Shaping a minibinder against ribonuclease VapC

The surface this binder covers on ribonuclease VapC, from Alphaproteobacteria, is mostly helical, with a hydrophobic patch bordered by charged side chains, loops and short strands. The structures and binding effects described here are computed, with no experimental measurements behind them.

Target sequence: MGSPALSLRLAGPALFDSNILIDFLSRRQEAEELILHAPGRLISVITTIEILAGTPEAAWPRARQVLSAFEELPLDDAVRDEAARIRRATRLKLPDAIILATARIHRLPLVTRNIRDFPEGSDGVILPYTLT

Starting binder, 94 residues: GITREQKIDVLLNIRGALNKLHKIIKGEITPELWVKIQQEVTAEAAEKLFKKVEKGELNEKVFKKIVYKVAKKIMKKNGFKKTESLEKFKKVLN

Backbone model:
Amino acid sequence: MGSPALSLRLAGPALFDSNILIDFLSRRQEAEELILHAPGRLISVITTIEILAGTPEAAWPRARQVLSAFEELPLDDAVRDEAARIRRATRLKLPDAIILATARIHRLPLVTRNIRDFPEGSDGVILPYTLT
Amino acid sequence: GITREQKIDVLLNIRGALNKLHKIIKGEITPELWVKIQQEVTAEAAEKLFKKVEKGELNEKVFKKIVYKVAKKIMKKNGFKKTESLEKFKKVLN
Repeated sequence: MGSPALSLRLAGPALFDSNILIDFLSRRQEAEELILHAPGRLISVITTIEILAGTPEAAWPRARQVLSAFEELPLDDAVRDEAARIRRATRLKLPDAIILATARIHRLPLVTRNIRDFPEGSDGVILPYTLT
Repeated sequence: GITREQKIDVLLNIRGALNKLHKIIKGEITPELWVKIQQEVTAEAAEKLFKKVEKGELNEKVFKKIVYKVAKKIMKKNGFKKTESLEKFKKVLN
């Protein structure tokens, strides 16, 4: 896969935020290298919904192919309760609270370009690259 | 030669197939062993599949055959001996 672009290599499985998958679908090499070399690729069901909702149905075959490379984690009882705690304690919008809760319950780092949206002290939130 | 887009397509499809395998064996394998197996299968399957693309010989049947064969070999090499799970994987691929 020897891309000439430098990119972060993740040490283990990670939960990916929607903006990283959007970058992949837009053919950003940074996202391609990150995702294709990840030891484990997980997403929230919220991310699946956001990707499909933001993609014309004519392009769903490609979006579903990309999504198939990720393991989708459900909004189960544990994630639901943790998302409620995060929502109460922070200013995060509900989708982001669910995504952060999913990462916490599954002990995964959260990979996102929107690091500023998460509260101070949100350990395990990784900014993998910037788009210039 | 093989284009960047062709490589990405192959890798996405391998990862999708391995996610199906993971669902079948999740309760029978440690997460650490799974990471190792998935990386090894991906590396070997990608190498073989890239060659098929370069020769104009890749299709869905060839893809499924190579992924299954490599997955079976790598899982057995790493001590996973449950043939029933491998047969379920073969059915899901078809």

The binder lays its first helix along this surface, and its second helix reaches the loop at target P39. Each round makes substitutions in the working design, the best so far, and is compared with it.

Problem: Round 1 changes E to A at position 5 and D to P at position 9. E5 forms a salt bridge with target R27, and D9 hydrogen-bonds to target Q65. What follows?

Solution: The variant is predicted to bind far worse, with no reliable placement. Both polar groups go, and proline may distort the helix, but their effects cannot be separated.

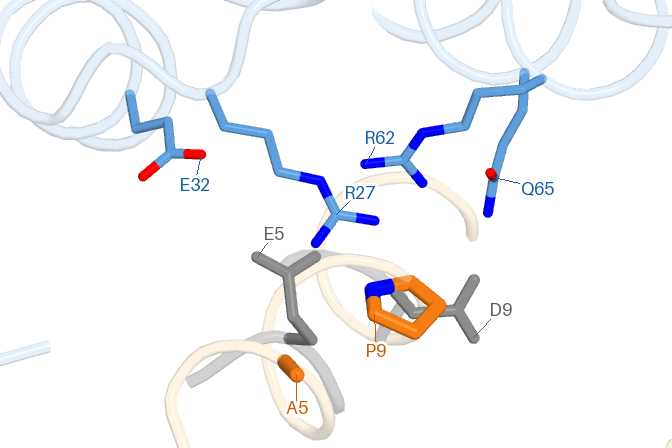
Positions 5 (E to A) and 9 (D to P), overlaid on the earlier pose near target R27 and Q65, with old side chains gray, new ones orange and target residues blue. Each close-up shows one of several predicted models, with close polar atoms joined by dashes; the text follows the consensus of the predictions, so the two can differ.

Problem: Round 2 tries E to R at position 5, opposite target R27, and G to Y at position 16, which grazes target S68 and A69. How does the pair fare?

Solution: By the model, it is much less likely to bind, and its position is uncertain. Repulsion from R27, crowding by tyrosine, or both could be responsible.

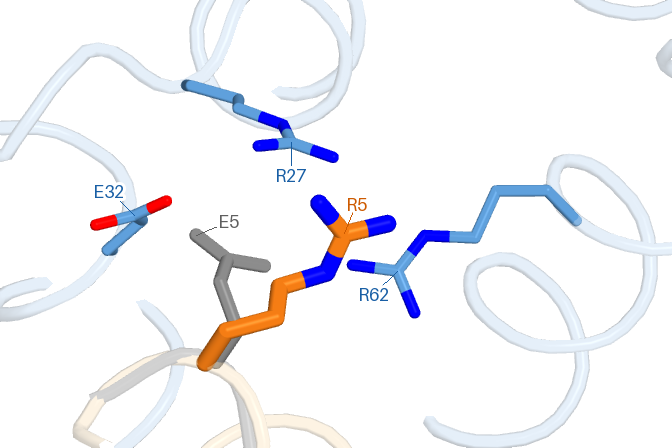
E to R at position 5, overlaid on the earlier pose near target R27, E32 and R62.

Problem: Q38, on the second helix, hydrogen-bonds to target R41 and the backbone of target P39. What does Q to K at position 38 do in round 3?

Solution: Predicted binding is far worse, and no clear complex emerges. Lysine may add unwelcome positive charge where target R41 already lies close to binder R15.

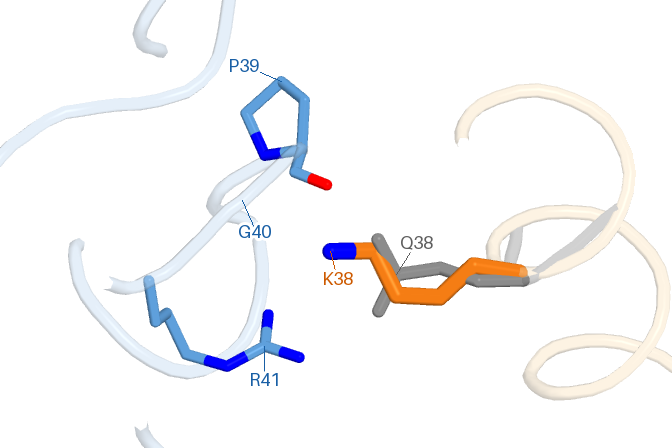
Q to K at position 38, overlaid on the earlier pose beside target P39, G40 and R41.

Problem: N19 hydrogen-bonds to the target backbone at S68, A69 and F70. What happens in round 4, with N to K at position 19?

Solution: The model cannot settle on a placement and rates binding much less likely. Asparagine's short amide both donates and accepts hydrogen bonds, which lysine probably cannot imitate here.

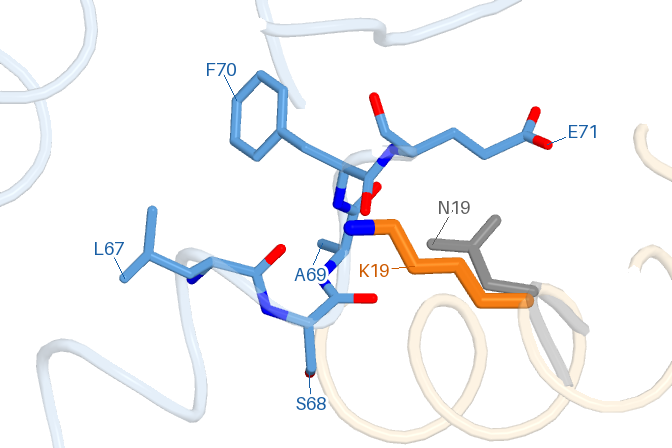
N to K at position 19, overlaid on the earlier pose along target S68 to E71.

Problem: Round 5 makes G to L at position 16, where glycine only brushes target S68 and A69. What is the effect?

Solution: This variant is predicted to bind much worse and has no dependable pose. The helix likely passes too close to the target to fit leucine.

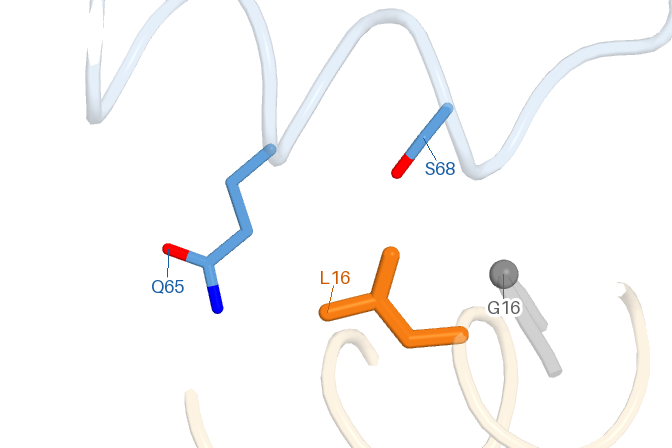
G to L at position 16, near target Q65 and S68.

Problem: Round 6 combines R to K at position 4 with E to Y at position 5. R4 forms salt bridges with target E32 and E33, and E5 with target R27. What results?

Solution: Binding becomes far less likely, by the model, and the docking is unclear. Lysine may span two carboxylates less well than arginine, and tyrosine forms no salt bridge. Either could matter.

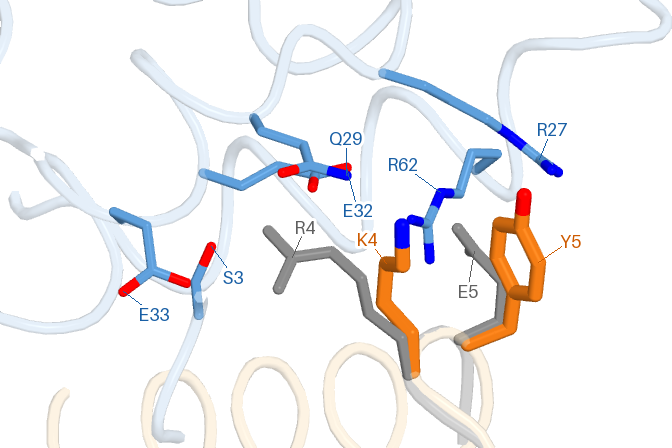
Positions 4 (R to K) and 5 (E to Y), overlaid on the earlier pose near target R27, E32 and E33.

Problem: I8 nestles against target F24, E32 and L36. How does I to Y at position 8 fare in round 7?

Solution: It is predicted to bind far worse. Y8 keeps touching E32 and L36 and hydrogen-bonds to target E33, but leaves F24. Binder R4 also loses its bridge to E33, and binder D9 its bond to target Q65, suggesting that the ring disturbs a snug fit.

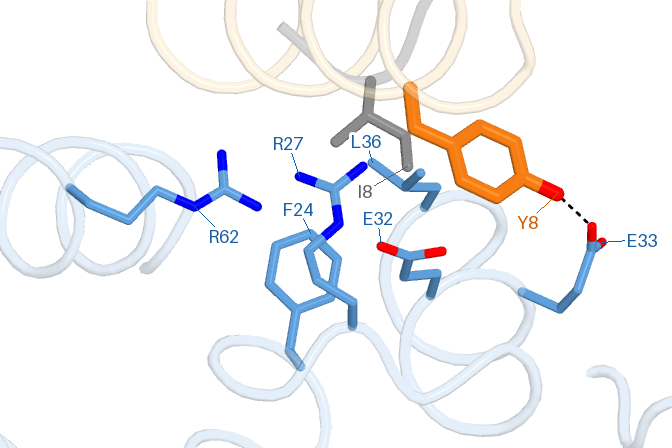
I to Y at position 8, among target F24, E32, E33 and L36.

Problem: R15 hydrogen-bonds to the backbone of target L36 and rests against target A69 and the similarly charged R41. What about R to D at position 15, in round 8?

Solution: The model finds it much less likely to bind and gives no trustworthy pose. Although its charge complements R41, aspartate is probably too short and polar to cover this patch.

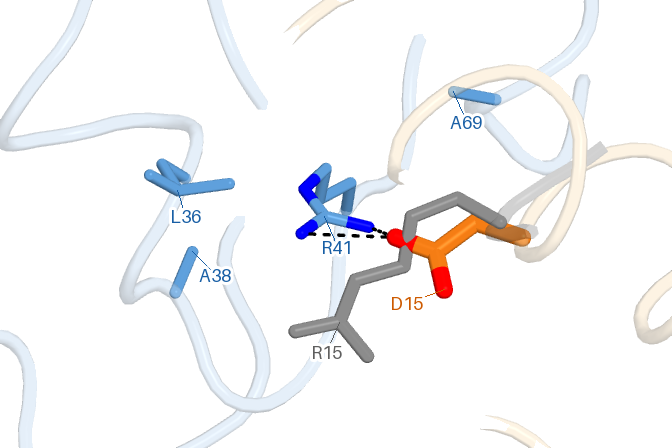
R to D at position 15, near target L36, R41 and A69.

Problem: Round 9 makes G to A at position 16, in light contact with target S68 and A69. Which way does it go?

Solution: The variant is predicted to bind better and becomes the working design. A16 sits against S68, and binder N19 gains contact with target E71. A methyl group plausibly fills a gap too small for leucine while steadying the helix.

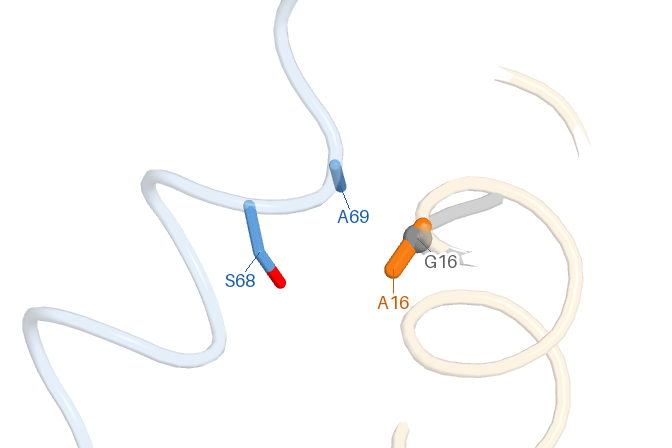
G to A at position 16, beside target S68 and A69.

Problem: Round 10 tries R to K at position 15, where arginine touches target L36, R41 and A69. What changes?

Solution: Predicted binding is about the same, so R15 stays. Lysine still lies against R41 and A69 but drops the backbone bond to L36, suggesting that bond is dispensable. Binder R4 and V35 gain contact with target Q29 and P39 respectively, while binder H22 loses packing against target E71.

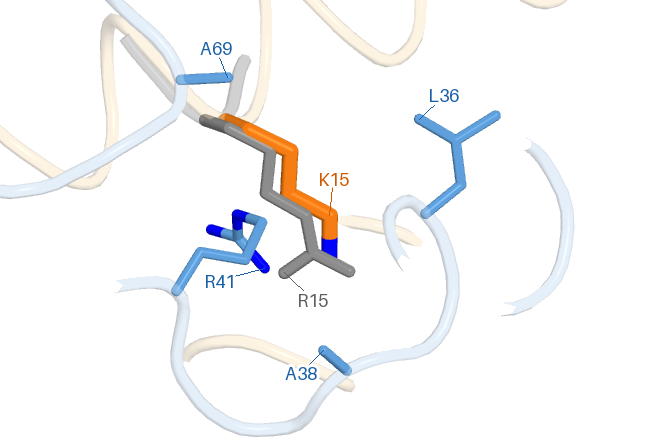
R to K at position 15, near target L36, R41 and A69.

Problem: Round 11 pairs R to Q at position 4 with D to Q at position 9. R4 bridges target E32 and E33, and D9 bonds to target Q65. What is the result?

Solution: The pair is far less likely to bind, by the model, with no convincing placement. Losing R4's salt bridges is a plausible cause, though position 9 may contribute.

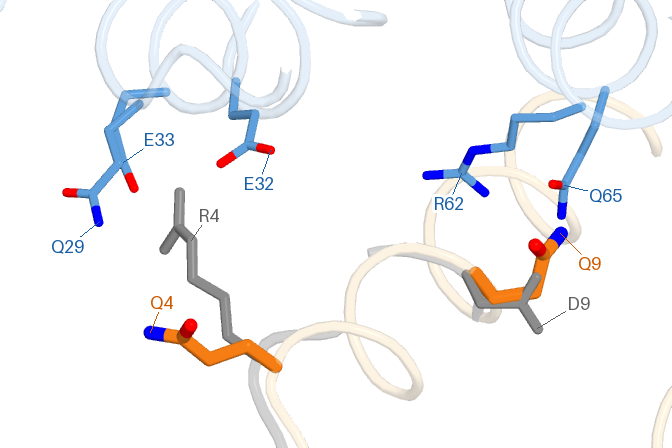
Positions 4 (R to Q) and 9 (D to Q), overlaid on the earlier pose near target E32, E33 and Q65.

Problem: Round 12 brings N to D at position 13 and N to K at position 19. N13 hydrogen-bonds to target Q65, and N19 to the target backbone from S68 to F70. How do they do?

Solution: Predicted binding is much worse, and the pose is unresolved. K19 alone was damaging in round 4, so this says little about D13.

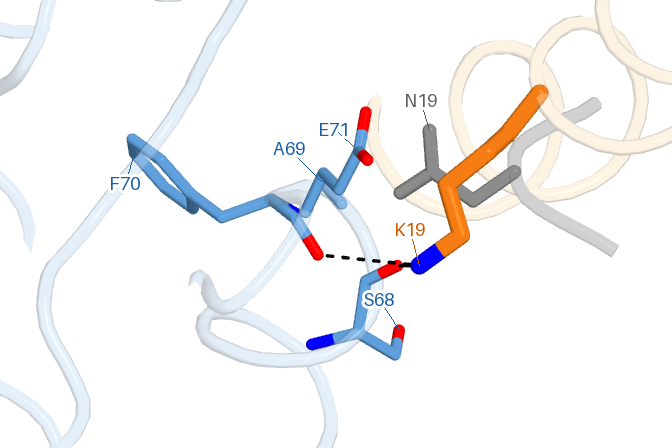
N to K at position 19, beside target S68 to E71.

Problem: Round 13 joins R to F at position 15 with Q to K at position 38. R15 touches target L36, R41 and A69, while Q38 bonds to target P39 and R41. What happens?

Solution: The design is predicted to bind far better, and both substitutions enter the working design. F15 lies against L36, R41 and A69. K38 keeps the backbone bond to P39 but trades the bond to R41 for a nearby like charge, and binder L12 loses contact with target V66. The ring may suit this patch, and removing R15's charge may make K38 more tolerable than in round 3. F15 is never tested alone, so the credit is shared.

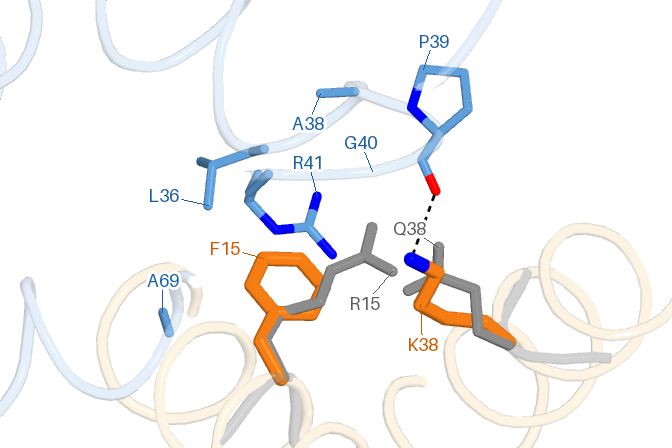
Positions 15 (R to F) and 38 (Q to K), around target L36, P39, R41 and A69.

Problem: Binder Q39 just skims target P39. What does Q to F at position 39 do in round 14?

Solution: By the model, binding is much less likely. F39 finds no consistent contact with the target, and the contacts do not explain so large a drop.

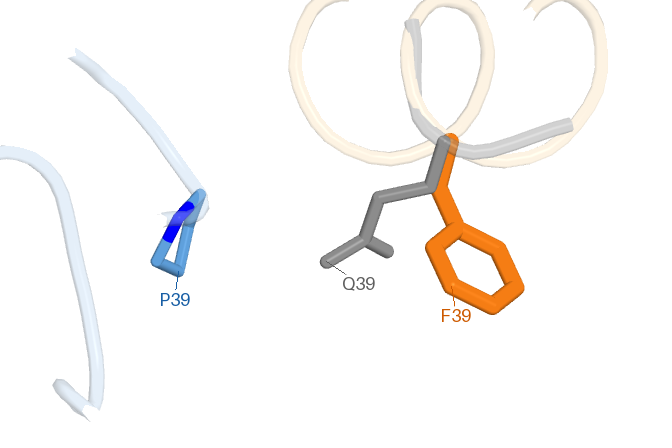
Q to F at binder position 39, near target P39.

Problem: Round 15 makes F to Y at position 15 and A to P at position 16. F15 covers target L36, R41 and A69, and A16 meets target S68. What follows?

Solution: The prediction is for far worse binding. Y15 adds a backbone bond to L36, P16 touches S68 and A69, and binder L12 regains target V66. However, binder I8 loses target F24, and binder N13 its bond to target Q65. Proline may bend the helix, though tyrosine cannot be cleared.

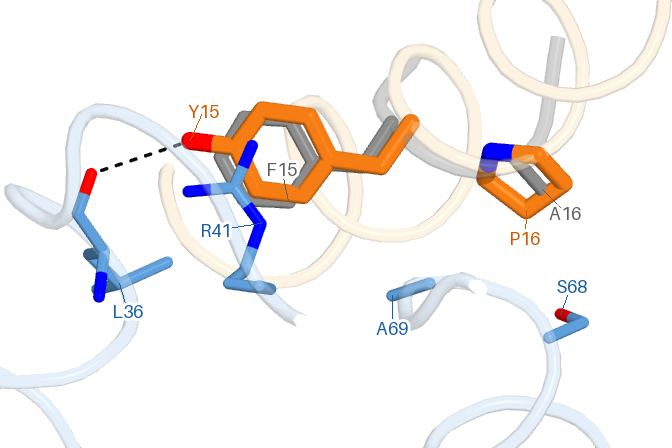
Positions 15 (F to Y) and 16 (A to P), near target L36, R41, S68 and A69.

Problem: Round 16 tries R to F at position 4, which bridges target E32 and E33, and D to R at position 9, which bonds to target Q65. How does this fare?

Solution: It is predicted to bind much worse, without a credible pose. Phenylalanine cannot pair with the glutamates, and R9 may be repelled by target R62; neither effect is isolated.

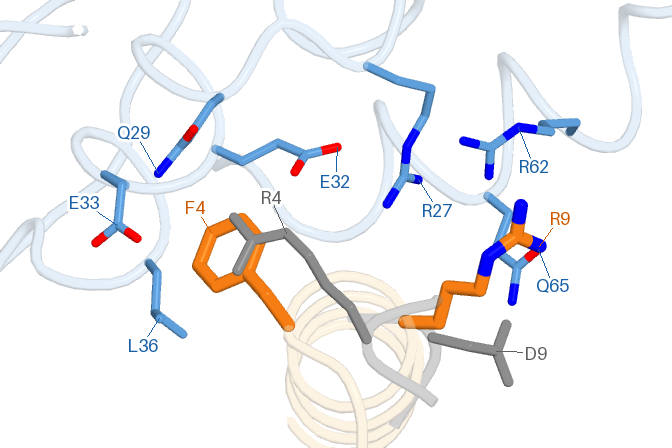
Positions 4 (R to F) and 9 (D to R), overlaid on the earlier pose near target E32, E33, R62 and Q65.

The best design overall comes from round 13 and carries F15, A16 and K38. It is predicted to bind far better than the start, with a confidently modelled interface.

Final sequence: GITREQKIDVLLNIFAALNKLHKIIKGEITPELWVKIKQEVTAEAAEKLFKKVEKGELNEKVFKKIVYKVAKKIMKKNGFKKTESLEKFKKVLN

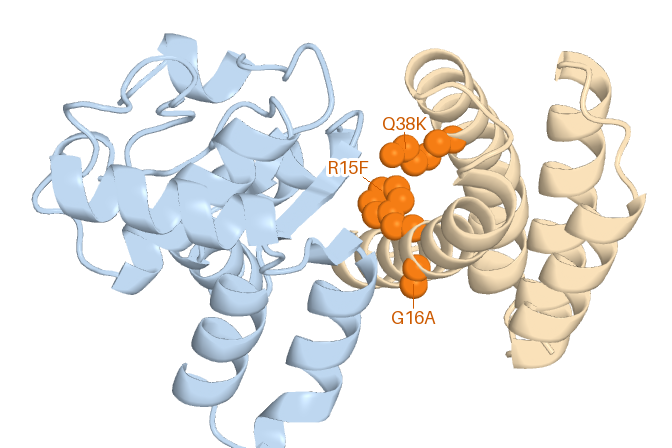
The final complex, with the target pale blue, the binder pale orange and side chains that differ from the start as orange spheres.

For this target, the predictions favor a hydrophobic stripe on the binder's first helix: I8, L11 and L12 over target F24 and L36, continued by F15 against target L36, R41 and A69. Position 16 does best with a small alanine facing target S68, and position 19 with an asparagine bonding to the target backbone.

Around that core, they favor keeping binder R4 with target E32 and E33, E5 with target R27, and D9 and N13 with target Q65, although these positions change only in paired substitutions. Binder H22 bonds to target E71 but is untested. K38, reaching target P39, is favored only alongside F15 and A16.

The predictions argue against tyrosine at position 8, aspartate at 15, bulk at 16, lysine at 19, phenylalanine at 39 and, more tentatively, proline within the first helix.